# Shaping a minibinder for the thioesterase YigI

YigI is a thioesterase that acts on medium- and long-chain acyl-CoA molecules. The site considered here was a mostly helical surface, formed by a stretch near the start of the sequence and another past its middle.

Target sequence: MLNDQQQQWTGHITAENQSDINMILEQLCIAFNSSPFYTHNNLKMRVVDGQIEGYVEMAAHLIGNVKFQILHGGVSATILDSMGGVVAMSELYRRSTPETFEETTKKVGKLATLDLRVDYLAPGRGKYFIAKAQVVRLGRKSCLMRMDLHNDQGIHIATGTASYVY

Starting 86-residue binder: MTDEEAAARLFERMRETDNPFEAVREFAEFFGDMSVDELIDKLLDVLREIARENPDARREALKVFLRFLVAAIATGDGSPFFRRRR

Predicted structure:
């Protein structure tokens, strides 16, 4: 006799293995990359070695200091905030199970920035920039993330921490 | 049209579109009073029905659902289709 767990398997949507997780991460990137806001900021999310990274190509409309051709500090903050949020979503899914997938999806759907702190470490010069984020603490209703921005020569442009609620 | 019918049509539109944000906006008036949780529940119901009727389409259905989820999130706070309630 099949039990309730086997009946829940039929038609149940889950992140059942690494292949499903990789697919989830790819779809998050594709969907966010079509956002007008990300497009305006030249921000593209991509999966690299099983983790989401942000890529930003320098462009004239992103420059805040024209004399020195430096990425606007507000653009840097926007990039870091976006990275922290998207990576937090991906990490919530990575830790999910078939039993928690729907609960996790509701958390991802409600995820919002509570606070953001950015430290600017070097002038934002470069042909492109790479943004990364990592979990400091992933709690039941909130998380703390650390984000970093480097230019195409590996220079550390900015670092940030942010809390997200869900 | 009912909320369930609108969710199913949005899901199919989301399957076909190259622009999930435009697809969400096309249905914005219909879902404008719905909470994020309510909308996610309706879409999960559609996702389950599709996966149950066609088990081989599970991964494609999940892909479409995630496209919609992200589009809904990105427009949620200022979106006419989500009216946040306190």
């Amino acid at each position: 006799m099949l039990n309730d767990q086997q009946q829940q398997w039929t038609g149940h949507i889950t992140a059942e293995n690494q292949s499903d997780i990789n697919m989830i991460l790819e779809q998050l990137c594709i969907a966010f990359n079509s956002s007008p806001f990300y497009t305006h900021n030249n921000l593209k999310m991509r999966v690299v070695d099983g983790q989401i990274e942000g890529y930003v190509e320098m462009a004239a409309h992103l420059i805040g200091n024209v004399k020195f051709q430096i990425l606007h500090g507000g653009v840097s903050a926007t990039i870091l905030d976006s990275m922290g949020g998207v990576v937090a979503m991906s990490e919530l899914y990575r830790r999910s199970t078939p039993e928690t997938f729907e609960e996790t999806t509701k958390k991802v759907g409600k995820l919002a920035t509570l606070d953001l702190r950015v430290d600017y470490l070097a002038p934002g010069r470069g042909k492109y920039f790479i943004a990364k984020a990592q979990v400091v603490r992933l709690g039941r209703k909130s998380c703390l993330m650390r984000m970093d921005l480097h230019n195409d020569q590996g220079i550390h442009i900015a670092t940030g921490t942010a809390s997200y609620v869900y | 049209m009912t909320d369930e019918e609108a969710a199913a049509r949005l899901f199919e539109r989301m399957r076909e579109t190259d622009n999930p944000f435009e697809a969400v906006r096309e249905f914005a008036e219909f879902f404008g009073d719905m909470s994020v949780d309510e909308l996610i529940d309706k879409l999960l119901d559609v996702l389950r029905e599709i996966a149950r009727e066609n088990p081989d389409a599970r991964r494609e259905a999940l892909k479409v659902f995630l496209r919609f989820l992200v589009a809904a999130i990105a427009t949620g706070d200022g979106s006419p289709f989500f009216r946040r309630r306190r």

All structures and outcomes were computed predictions, not measurements. Each mutant was built on the best design so far, called the template. Residues belong to the binder unless marked as the target's.

1. The L44F/V70S mutant was predicted to bind more tightly than the starting design and became the template. On helix 3, L44 had touched only target E102, whereas F44 reached target I13, F101, E102 and T105, plausibly filling space that leucine left open. On helix 4, S70 kept valine's contact with target A31 but lost target F32. Neither mutation was tested alone.

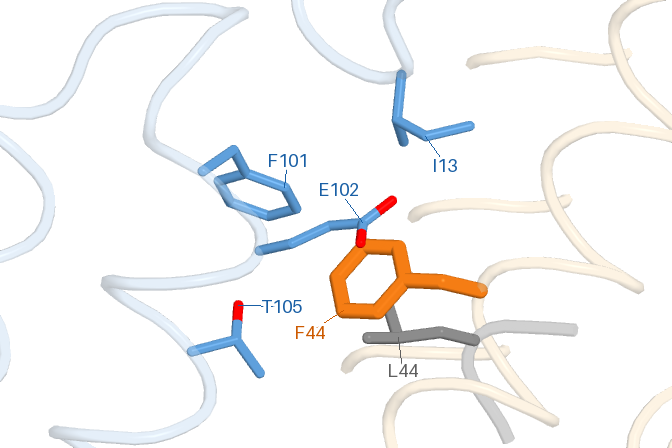
L44F with target I13, F101, E102 and T105, showing the old side chain in gray, the new one in orange and target residues in blue. Here and below, any dashes link polar atoms that lie close in one sampled model; the text counts only contacts that most of the models share.

2. The modeled complex suggested that E53W with P55S loosened binding, so the template stayed. Position 53 had no lasting contact either way, and position 55 went from grazing target W9 to grazing target Q7. The binder shifted and K63 lost target Q27, but the mutated residues' own contacts did not explain the decline.

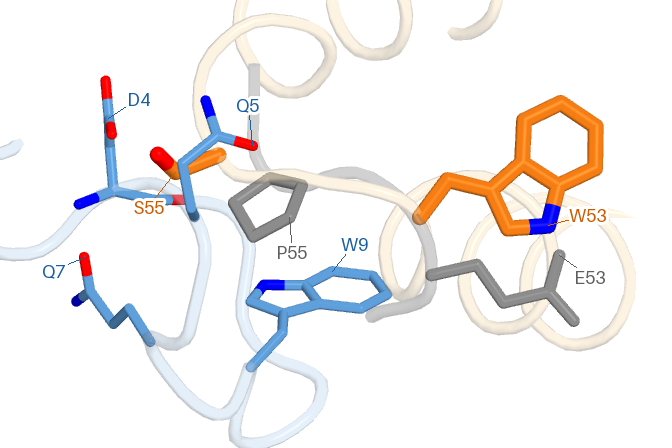
P55S and E53W with target D4, Q5, Q7 and W9.

3. R58K with R86Y likely left predicted complex formation unaffected, and neither was kept. R58 had hydrogen-bonded to the backbone of target I13 and formed a salt bridge with target D20. K58 instead lay against target W9 and paired with target E16, so one salt bridge may have replaced the other. Position 86 stayed out of the interface.

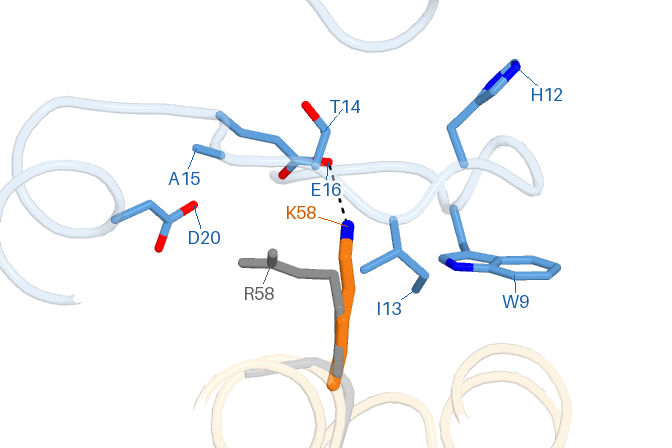
R58K with target W9, I13, E16 and D20.

4. When I40R and E53V were introduced, predicted binding was greatly weakened, and both were dropped. I40 had rested against target T105 and K106, while E53 had no regular partner. The mutant could not be placed reliably on YigI, so its contacts were unknown. Forcing a long, charged side chain into a packed position was the likelier cause.

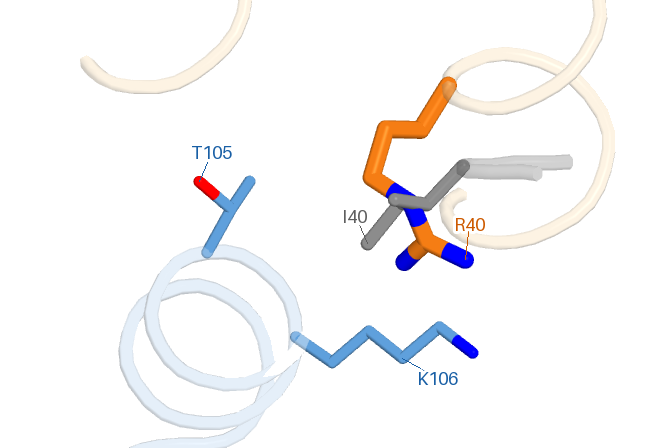
I40R with target T105 and K106.

5. The modeled grip of the F44L/F82R mutant loosened, leaving the template unchanged. Back as leucine, position 44 kept target E102 but gave up target I13, F101 and T105, and the binder moved. Position 82 made no stable contact in either form, which pointed to the missing ring at 44 as the main cost.

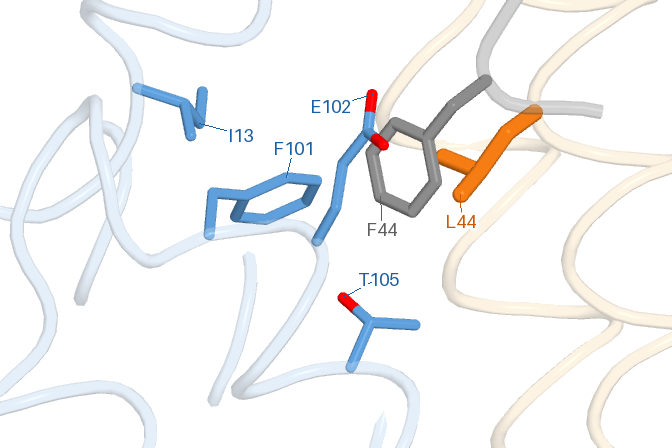
F44L with target I13, F101, E102 and T105.

6. The N19D/F65A mutant was expected to bind more tightly than the template, and replaced it. Loop position 19 remained outside the interface. F65 had leaned on target T105, a contact that alanine lost, as did nearby L69. R58 gained a salt bridge with target E16, which may have helped, but contacts at the mutated positions offered no clear explanation.

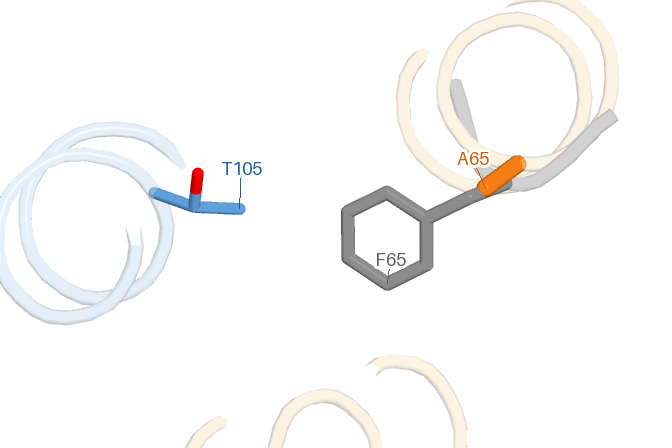
F65A with target T105.

7. Modeling suggested that F21Y with R58E loosened binding, and the pair was discarded. Y21 kept phenylalanine's contacts with target S34, S35 and P36 and added a backbone hydrogen bond to target S34. E58 still touched target W9 and bonded to the backbone of target G11, but lost the salt bridge to target E16. Reversing a charge near that acidic residue plausibly outweighed the new bonds.

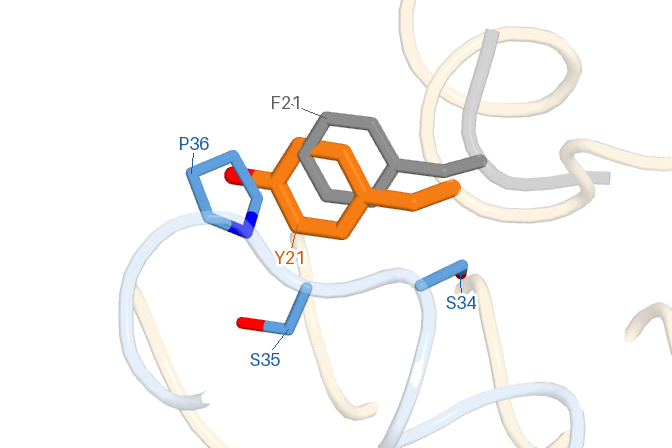
F21Y with target S34, S35 and P36.

8. S70Q with R83M was predicted to strongly disfavor complex formation, so the template stood. S70 had been touching target L28, and Q70 reached target A31 as well. M83 lost arginine's glancing contact with target A112. Glutamine may have been too long for the gap between the helices, although its effect was not isolated.

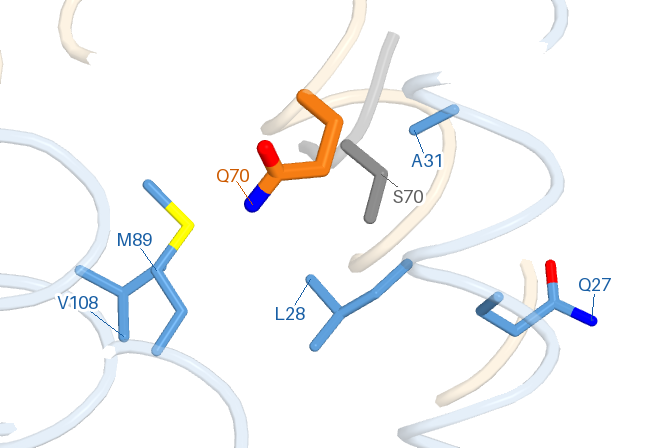
S70Q with target Q27, L28, A31, M89 and V108.

9. When F21E and R48H entered the template, computed binding was much weaker, and neither was retained. F21 had covered target S34, S35 and P36, but glutamate only brushed the two serines. R48 had contacted target I13 and formed a salt bridge with target E102, which the shorter, mostly neutral histidine scarcely reached. Either loss could have mattered.

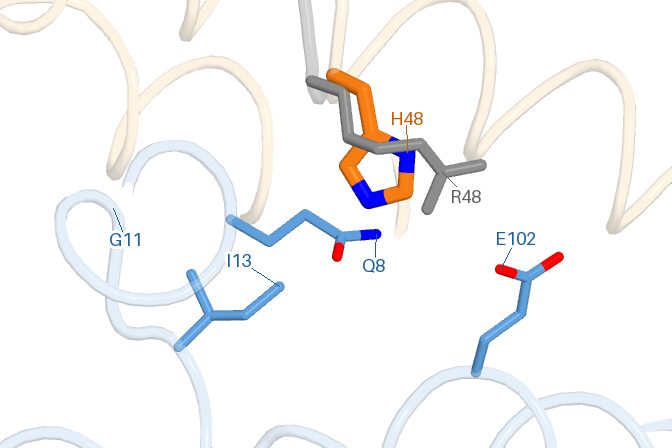
R48H with target Q8, G11, I13 and E102.

10. The predicted grip of the A65L/L69A/A71V/I73S mutant tightened, and all four mutations were carried forward. Positions 65, 69 and 71 made only marginal contacts. I73 had sat against target V108 and G109, whereas S73 formed a backbone-to-backbone hydrogen bond with target G109 as the binder repositioned. Smaller side chains at 69 and 73 may have let the main chains approach, though no single mutation could be credited.

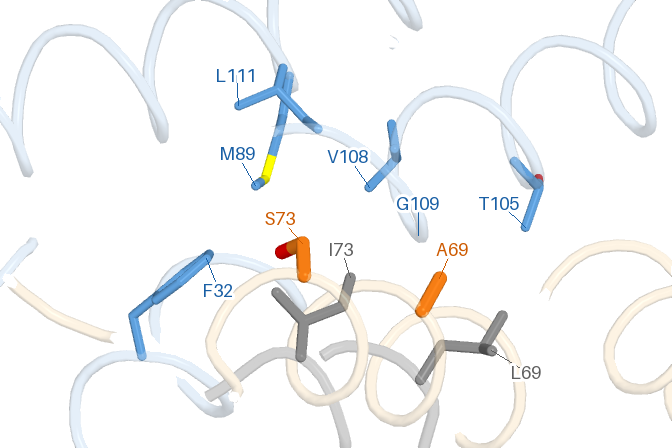
I73S and L69A with target T105, V108, G109 and L111.

11. The R15M/F21Y mutant was predicted to bind about as tightly as the template, which stayed in place. Position 15 had no persistent contact. Y21 again made a backbone hydrogen bond to target S34 and lay along target S34, S35 and P36. Either aromatic ring seemed acceptable here, making R58E the likelier source of the decline in mutant 7.

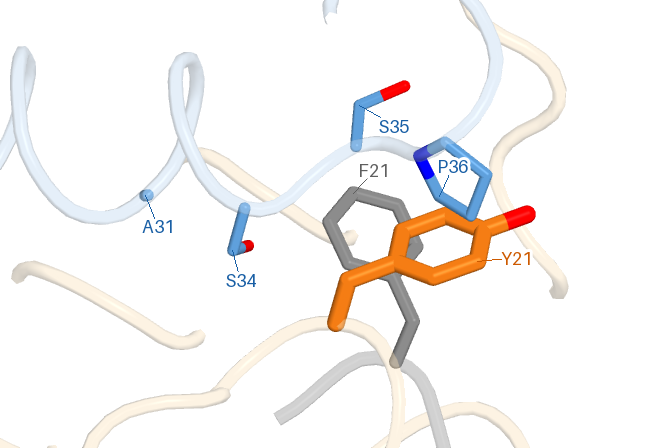
F21Y with target A31, S34, S35 and P36.

12. The modeled complex indicated that F44T with R67Q loosened binding, and both were set aside. F44 had spanned target W9, F101, E102 and T105; threonine held only target E102, and the binder shifted. Q67 still hydrogen-bonded to target Q27 but lost target I30. As in mutant 5, a smaller residue at 44 appeared unable to replace the ring.

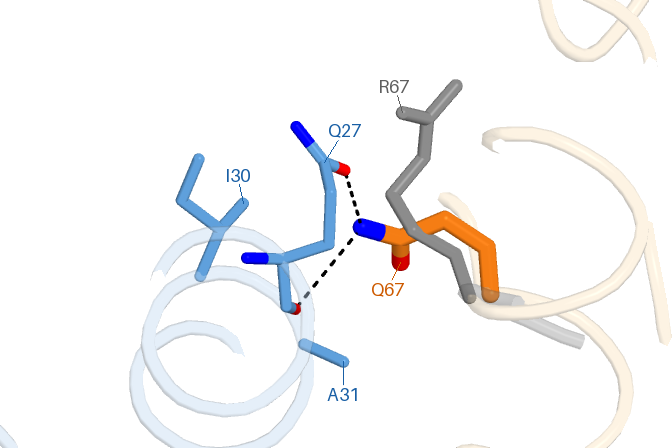
R67Q with target Q27, I30 and A31.

13. K63V, R67Q, S73H and P80N together strongly disfavored complex formation in the prediction, and none was adopted. V63 lost lysine's contact with target M23, Q67 only skimmed target Q27 and A31, and position 80 remained uninvolved. H73 reached target F32, M89 and L111, bonding to the last, but gave up the backbone bond to target G109. Both the added bulk at 73 and the shorter reach at 63 and 67 may have contributed.

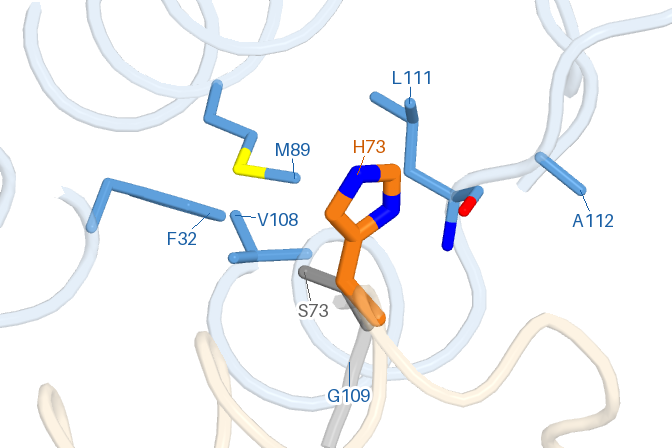
S73H with target F32, M89, G109 and L111.

14. When D37L and S73Y were introduced, modeled binding was sharply weakened, so the template was kept. L37 still touched target K106 and K110 but could not form aspartate's salt bridge with the latter. Y73 exchanged the backbone bond to target G109 for contacts with target F32, G85, M89 and L111. A ring's extra contacts again seemed a poor substitute for the polar interactions lost.

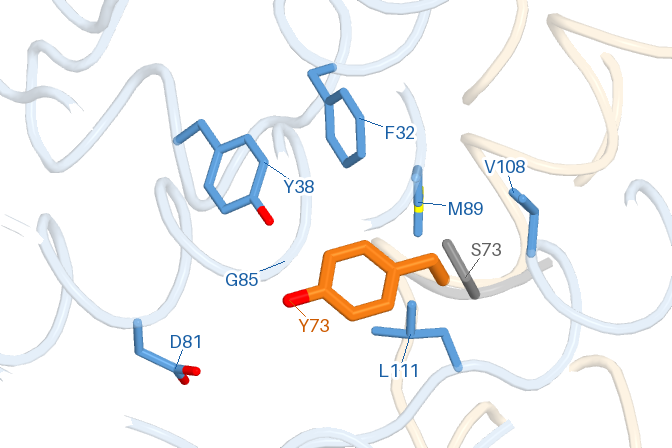
S73Y with target F32, G85, M89 and L111.

15. The computed grip of the R48K/K63H mutant loosened greatly, and it was not taken forward. K48 preserved the salt bridge to target E102 but lost target W9, suggesting that arginine offered more than charge. H63 hydrogen-bonded to target Q27 but lost target M23. The binder also shifted, pulling L66 off target M23 and breaking the bond from R67 to target Q27.

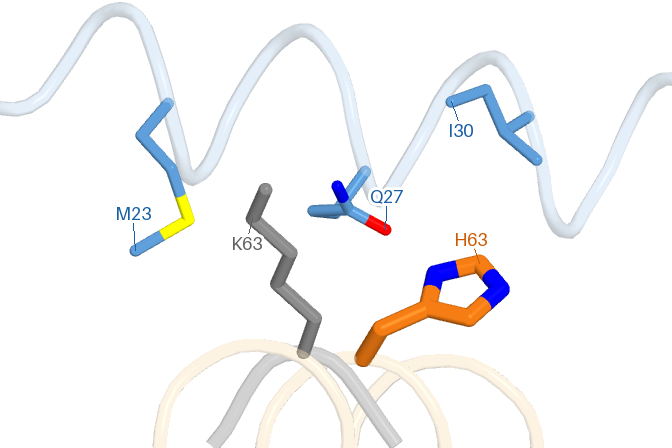
K63H with target M23, Q27 and I30.

The best design overall was mutant 10, predicted to bind far better than the start, with a confidently modeled interface. It carried N19D, L44F, F65L, L69A, V70S, A71V and I73S.

Final sequence: MTDEEAAARLFERMRETDDPFEAVREFAEFFGDMSVDELIDKLFDVLREIARENPDARREALKVLLRFASVASATGDGSPFFRRRR

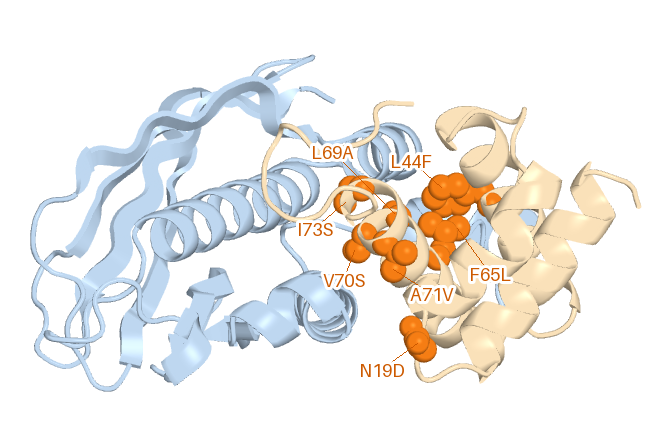
The whole final complex, with the target in pale blue, the binder in pale orange and side chains that differ from the start as orange spheres.

What did YigI want from a binder? Mutations always came in groups, so preferences at single positions were inferences. The predictions favored a hydrophobic core: an aromatic ring at 44 against target W9, F101 and T105, and an aliphatic residue at 40. L62 and L66, never varied, covered target M23 and its neighbors, and either phenylalanine or tyrosine at 21 suited target S34 and S35.

Around that core, they favored complementary charges and long side chains: aspartate at 37 for target K110, arginine at 48 for target E102 and W9, a positive residue at 58, and K63 and R67 around target Q27. Small residues suited 70 and 73, with serine at 73 apparently letting the backbone meet target G109. The predictions argued against shrinking 44, placing a charge at 21 or 40, reversing the charge at 58, shortening 48, 63 or 67, and crowding 70 or 73, even when a larger side chain touched more of the target.